# Designing a minibinder against a RICIN domain-containing protein

The target is a RICIN domain-containing protein from *Streptacidiphilus*.

Target sequence: MALALFTGTATAAHADERGRMVNLLTGRCLEADRYGGAVRTGGCGMGFDSLRQLWEVRATHRNAAVERIFSSDGGCLESEGYRTVAVVRSCLSDNSLWTQRANGKLMNAATGRCLTTERFGYVFLSDCGDGPVGRQAWRLAGAR

Starting binder sequence: MSRERDLDSEDDERDDREMLSHIRELIEELPRALKSADSPEQARRIRRNLFEAIQVFYEIVRSLRQ

Structure prediction before any mutation:
């Protein structure tokens, strides 16, 4: 049990828990679909409803490396099968658990696959070794 | 003839083919997932996802040639 040393309030030490999830290859932002549930990437900060691109990352209380990713418009990012993701309102499933790796890849705990996008905005899960690293690498940019 | 152009074209085409392969698999799988959806909300998510997969598939195919 090496996780609970002097980092008992590690969740409170997160400097930037809310913002846009920017894909490092495309420069586009993770976006919840306006009509419910689907997820895509779009131009960051574009459009009338910027809440669809705002996410809040919350570490679980027992493991700071395992996080849930909440949409500001309600619900959280979950795997849905082995190849897709969705925003699901309950946020109770292991499908909602994510780990960000050192290279920026965002891995879904339930599937072991990484969040992936491409230049036209499709979002899906693929093997974490698949393609250029940036296709699967994300950073949380602070809210504006 | 330029060998650098040939190599660059092969890399671009390989990347595009990889992405088409991923999306083709989704287009084949999502209709089945739609039939077994647990709720109207899940069905809407899957239907929307399928629509977007088809659109992006078409965009990549168009981009591959010219």

Nothing here has been measured: all structures and effects on binding are computed predictions.

## Helix 2 and the neighboring charges on helix 1

Introduced into the starting binder, Arg45Tyr and Glu59Tyr give a predicted affinity that is severely compromised. Originally, Arg45 forms a salt bridge with target Glu80, and Glu59 lies against target Phe120. The mutant cannot be placed reliably on the target, so contacts cannot tell us which tyrosine is responsible. We keep the starting design.

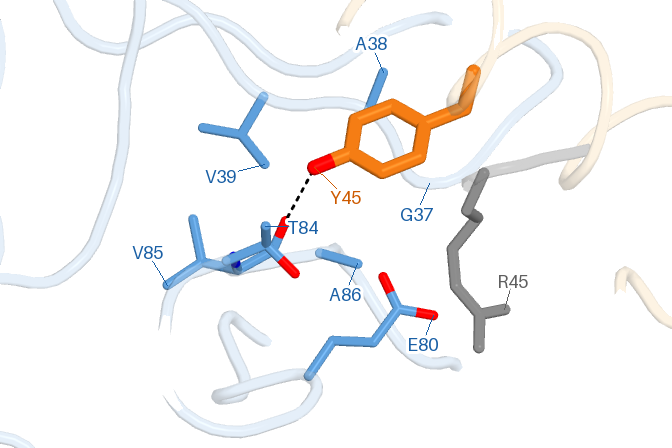
Arg45Tyr, with the old side chain in gray, the new one in orange, and target residues including Gly37 and Glu80 in blue. Throughout, dashed lines are the polar contacts of just the one model drawn; the description keeps to bonds found in a majority of the models.

When you put Asp12Gln and Gln42Arg into the binder, predicted affinity rises. On helix 1, Gln12 reaches target Arg119, where Asp12 has no steady partner. On helix 2, Arg42 turns a hydrogen bond with target Glu80 into a salt bridge. Either the added packing or the charge pairing could explain the gain, and both mutations carry forward.

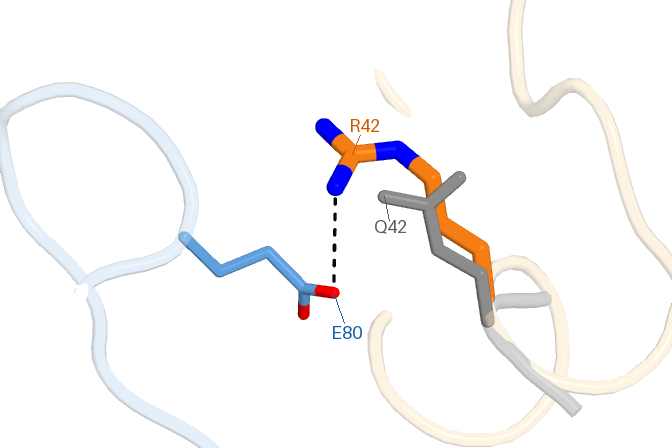
Gln42Arg beside target Glu80.

The complex with the binder bearing Glu18His and Arg45Val is predicted to be about as tight as with the best design so far. His18 hydrogen-bonds to target Asp130, removing a pairing of like charges, but gives up a salt bridge to target Arg135. Val45 still touches target Gly37 but cannot pair with Glu80. Gains and losses may cancel, and neither mutation is kept.

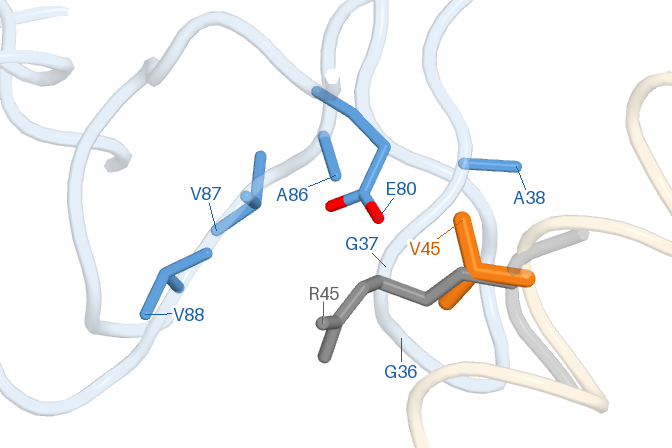
Arg45Val among target Gly37, Glu80 and Ala86.

Glu29Tyr and Arg48Tyr give a modelled affinity that is conserved. The tyrosines maintain packing against target Arg83 and Ala38, respectively, while salt bridges to target Arg83 and Asp33 disappear. Those bridges may be worth little, as is common for charges exposed to water. The best design so far stands.

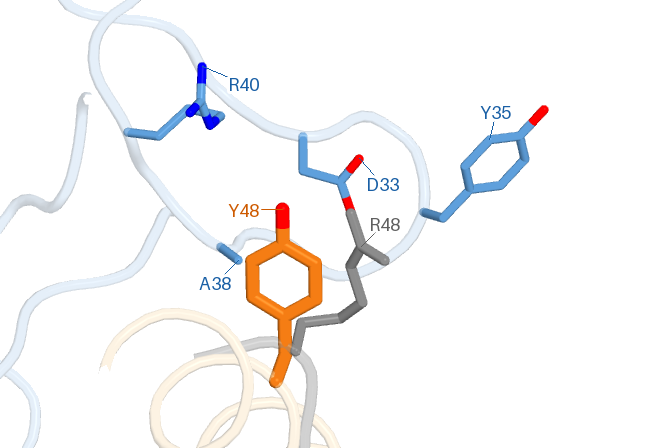
Arg48Tyr near target Asp33, Tyr35, Ala38 and Arg40.

With Glu29Asp and Ala53Asp in the binder, computed affinity falls sharply, and the pair is discarded. Beforehand, Glu29 pairs with target Arg83 and Ala53 sits against target Tyr122; afterward, no dependable bound structure emerges. One plausible cause is that Asp53 presses a charge against an aromatic ring, where it would shed water with little in return.

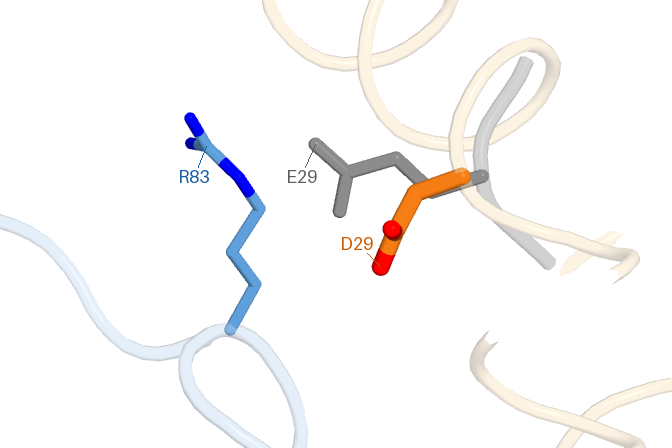
Glu29Asp beside target Arg83, with the mutant overlaid on the earlier design's pose.

The complex with the binder bearing Arg48Ala and Ser63Ala is predicted to be tighter than with the best design so far. Position 48 gives up its salt bridge to target Asp33 and settles against target Gly37. Position 63 trades a hydrogen bond to target Arg119 for contact with target Phe120. Alanine favors helices and offers a small nonpolar surface, and either property may help. Both mutations carry forward, with their separate contributions unknown.

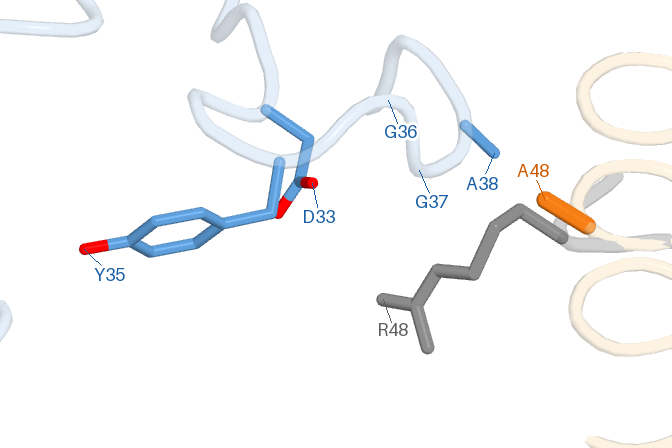
Arg48Ala near target Asp33, Gly37 and Ala38.

## Around the target's aromatic patch and Glu80

Introduced together, Met19Glu and Glu52Gln give a predicted affinity that is compromised, and they are dropped. Met19 lies across target Glu118, Phe124 and Arg135. Glu19 gains a salt bridge to that arginine, but leaves the phenylalanine and puts one acid beside another. Gln52 stays on target Tyr122 but loses the salt bridge to target Arg40. Either change could be costly.

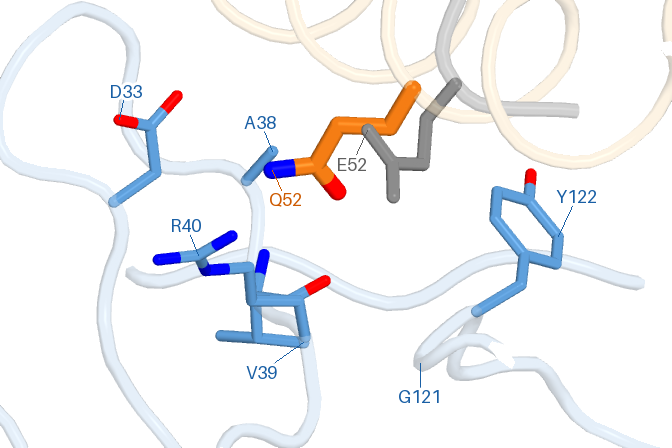
Glu52Gln near target Ala38, Arg40 and Tyr122.

When you put His22Thr and Gln55Glu into the binder, modelled affinity holds. Thr22 keeps the contact with target Phe124 but lacks histidine's hydrogen bond to target Asp130, and binder Glu18 loses its bridge to target Arg135. Both polar links therefore seem dispensable. Position 55 has no lasting target contact in either form. Neither mutation is adopted.

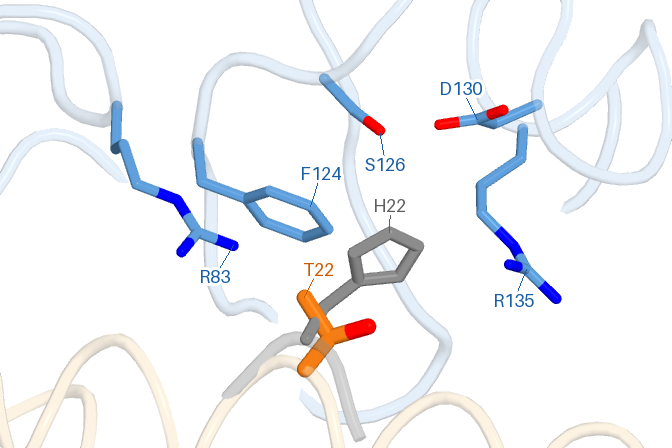
His22Thr near target Phe124, Asp130 and Arg135.

The binder bearing Glu29Asp and Val56Ala is expected to bind much like the best design so far, and does not replace it. Asp29 is shorter yet still pairs with target Arg83, which points toward Ala53Asp as the cause of the earlier drop. Ala56 retains target Tyr122 while letting go of Glu118 and Phe120, apparently at little cost.

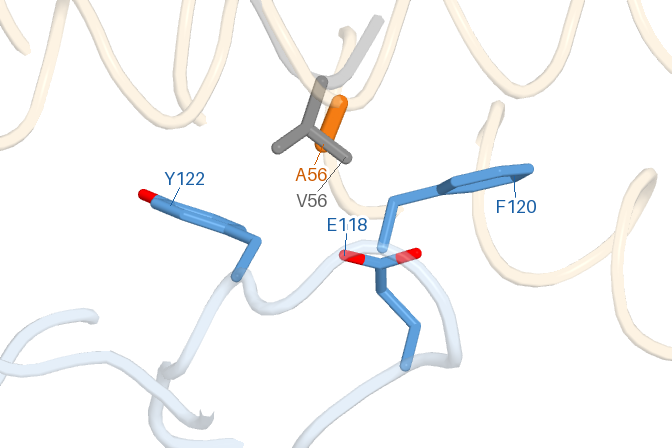
Val56Ala facing target Glu118, Phe120 and Tyr122.

Glu41Ile and Arg42Leu leave computed affinity conserved and are not kept. Neither residue at position 41 engages the target steadily. Leu42 rests against target Glu80 in place of the salt bridge, suggesting that a positive charge here is optional, perhaps because binder Arg45 pairs with the same acid.

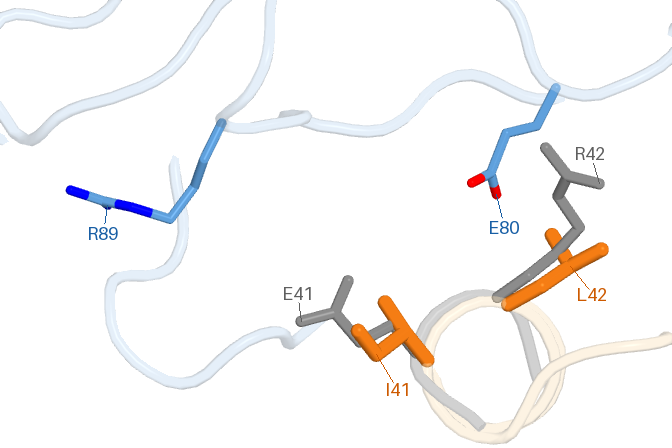
Arg42Leu and Glu41Ile with target Glu80 and Arg89.

Put His22Trp and Val56Ile into the binder, and predicted affinity holds. Trp22 keeps target Phe124 and exchanges Asp130 for Arg83, while binder Leu26 loses its own contact with that phenylalanine. Ile56 stays on target Phe120 and Tyr122 but leaves Glu118. The added bulk seems only to redistribute packing, and the design stays as it is.

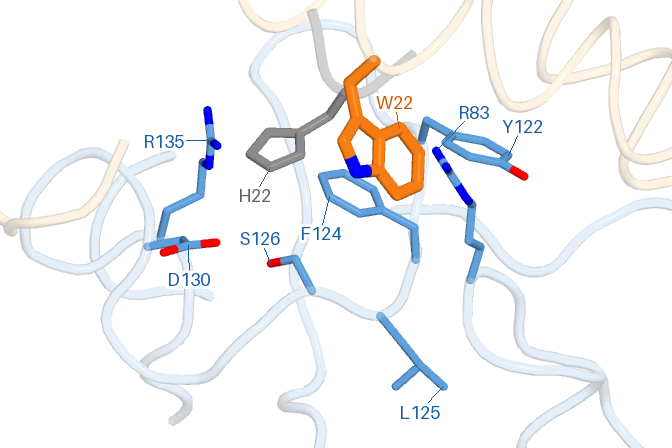
His22Trp among target Arg83, Phe124 and Asp130.

## The target's Arg135 and Arg40, and the middle of helix 2

The complex with the binder bearing Glu18Asn and Ile46Val is predicted to be far looser than with the best design so far. Asn18 loses the salt bridge to target Arg135 and only grazes Asp130, while Val46 loses isoleucine's faint contact with target Glu80. Binder Leu26 and Ala63 also come away from target Phe124 and Phe120, respectively. Other mutants lose the Glu18 bridge harmlessly, so the contacts do not readily explain a drop this large. Both mutations are discarded.

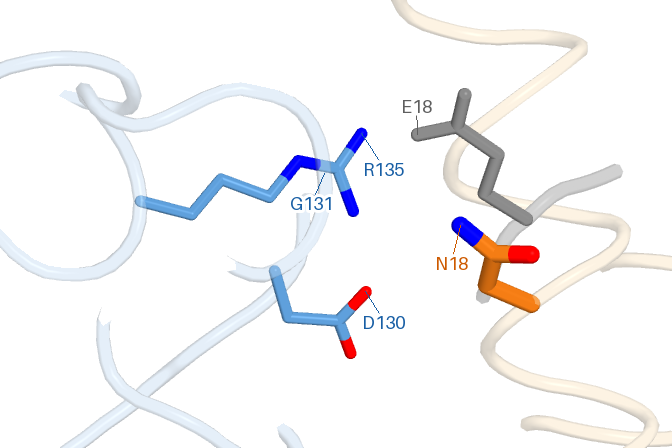
Glu18Asn near target Asp130, Gly131 and Arg135.

Introduced into helix 2, Ala48Ser and Glu52Ser give a modelled affinity that is conserved. Ser48 stays against target Gly37 and adds a hydrogen bond to the backbone of target Ala38. Ser52 still touches target Tyr122 and replaces the salt bridge to target Arg40 with a hydrogen bond, so a neutral partner may satisfy that arginine. Neither serine carries forward.

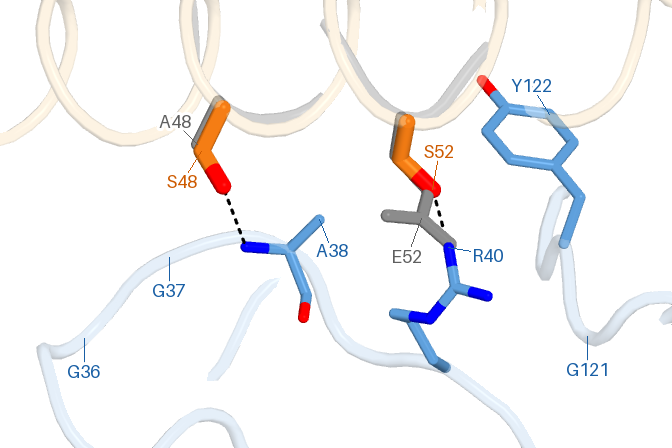
Glu52Ser and Ala48Ser with target Gly37, Ala38, Arg40 and Tyr122.

When you put Asp15Thr and Val56Ile into the binder, predicted affinity falls, and the pair is set aside. Asp15 forms a salt bridge with target Arg135, which Thr15 merely brushes. Ile56 again keeps target Phe120 and Tyr122 without Glu118. Because Val56Ile is tolerated alongside His22Trp, the missing charge at position 15 is the likelier cause.

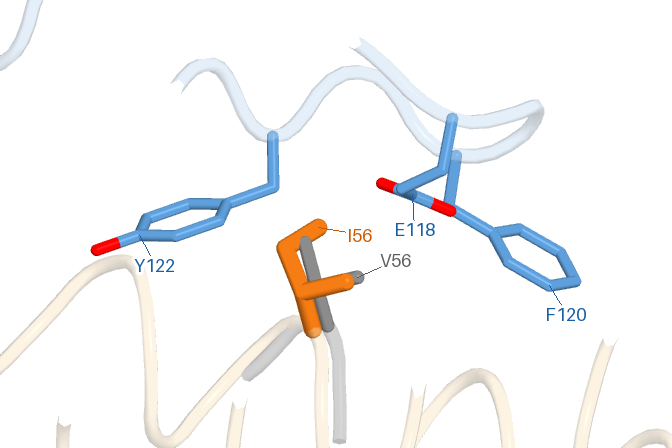
Val56Ile facing target Glu118, Phe120 and Tyr122.

The complex with the binder bearing Asp15Gln and Val56Leu is computed to be much looser than with the best design so far. Gln15 has no stable target contact, and target Arg135 loses binder Glu18 and Met19 as well. Leu56 touches the same target residues as valine, although its different shape could shift the helices. The loss of partners around the arginine is a plausible explanation, but the mutations cannot be separated, and neither is kept.

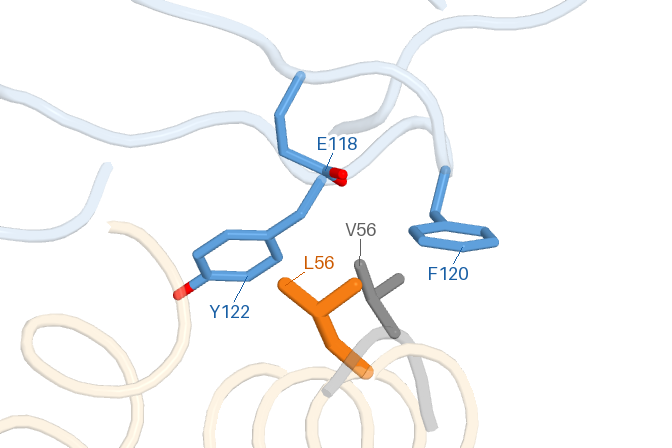
Val56Leu facing target Glu118, Phe120 and Tyr122.

## Helix 1 and the target's Glu80 to Ala86 stretch

Met19Gln and Leu26Asn give a predicted affinity that is conserved. Both positions lose target Phe124. Gln19 still lies against target Glu118 and Arg135, without the charge that glutamate brings. Asn26 hydrogen-bonds to target Tyr122 and the backbone of target Arg83, which may repay the lost nonpolar contact. The best design so far is unchanged.

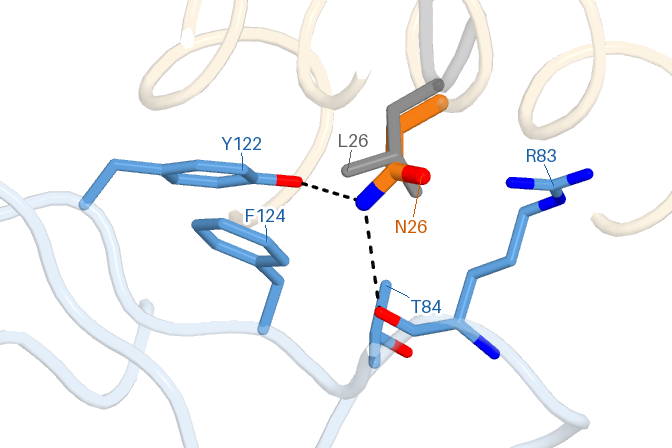
Leu26Asn among target Arg83, Thr84, Tyr122 and Phe124.

With Asp15Glu and Arg45Ile in the binder, modelled affinity holds. Glu15 preserves the salt bridge to target Arg135 and also reaches target Leu25, supporting the idea that charge is what matters here. Ile45 trades the bridge to target Glu80 for packing against that residue and Ala86, apparently an even exchange. The pair is not adopted.

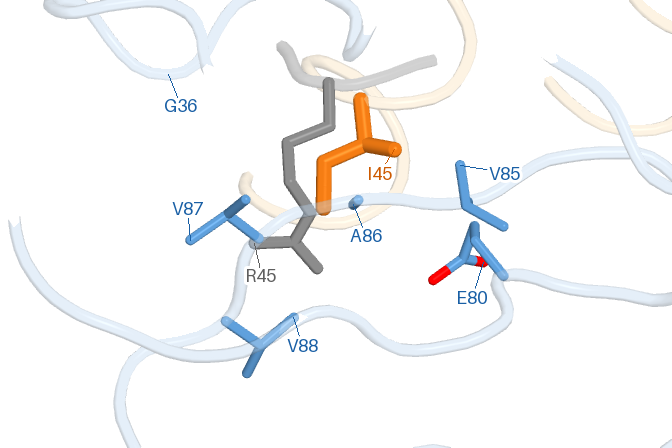
Arg45Ile near target Glu80, Ala86 and Val88.

The complex with the binder bearing Leu26Gln and Arg42Leu is predicted to be looser than with the best design so far, which stays in place. Gln26 leaves target Phe124 and hydrogen-bonds to target Tyr122, but lacks the backbone bond that asparagine makes. Leu42 again gives up the salt bridge to target Glu80. Since that change is tolerated alongside Glu41Ile, a poorly satisfied amide at position 26 is the more likely problem.

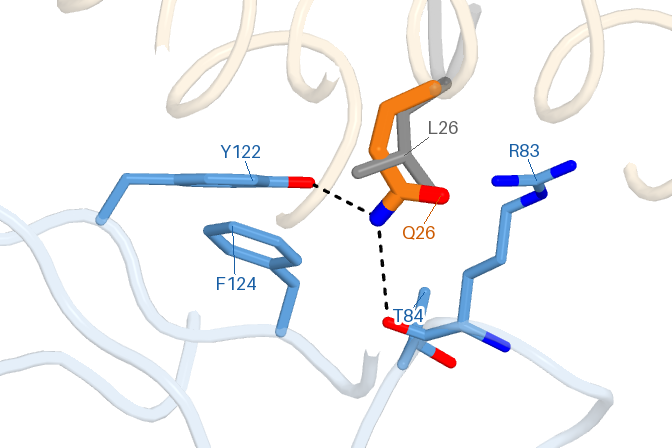
Leu26Gln among target Arg83, Thr84, Tyr122 and Phe124.

## The whole interface

The best design overall carries Asp12Gln, Gln42Arg, Arg48Ala and Ser63Ala. It is predicted to bind far better than the starting design, and its interface is modelled with confidence.

Final binder sequence: MSRERDLDSEDQERDDREMLSHIRELIEELPRALKSADSPERARRIRANLFEAIQVFYEIVRALRQ

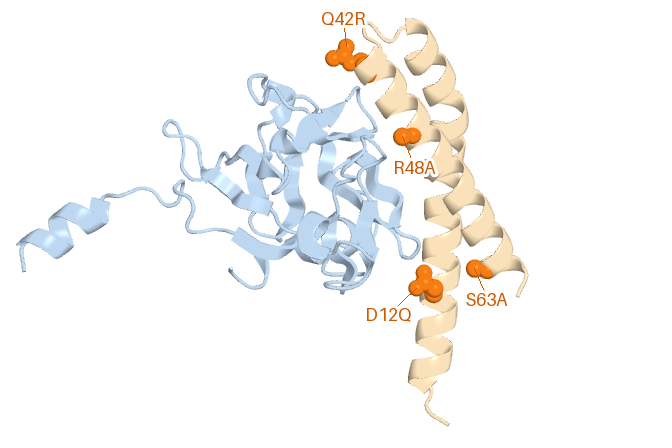
The final complex, with the target in pale blue, the binder in pale orange, and side chains that differ from the start as orange spheres.

The predictions favor a mostly nonpolar face over target Phe120, Tyr122 and Phe124, supplied by binder Met19, Ile23, Leu26, Ala53, Val56, Ile60 and Ala63, with Asn49 hydrogen-bonding to the tyrosine. Neutral polar residues can fit at positions 19 and 26, seemingly when new hydrogen bonds offset lost packing. Position 56 accepts alanine and, in one pairing, isoleucine.

Around that face, the predictions favor an acid at binder position 15 for target Arg135, and a residue at 52 that can bond to target Arg40. Alanines at 48 and 63 are favored as a pair, as are Gln12 and Arg42. Binder positions 22, 29 and 45 each accept several kinds of side chain.

The changes to avoid, as inferred from paired mutations, are removing the acid at 15, adding one at 19 or 53, and placing glutamine at 26. The predictions also weigh heavily against Tyr45 with Tyr59, Asn18 with Val46, and Gln15 with Leu56.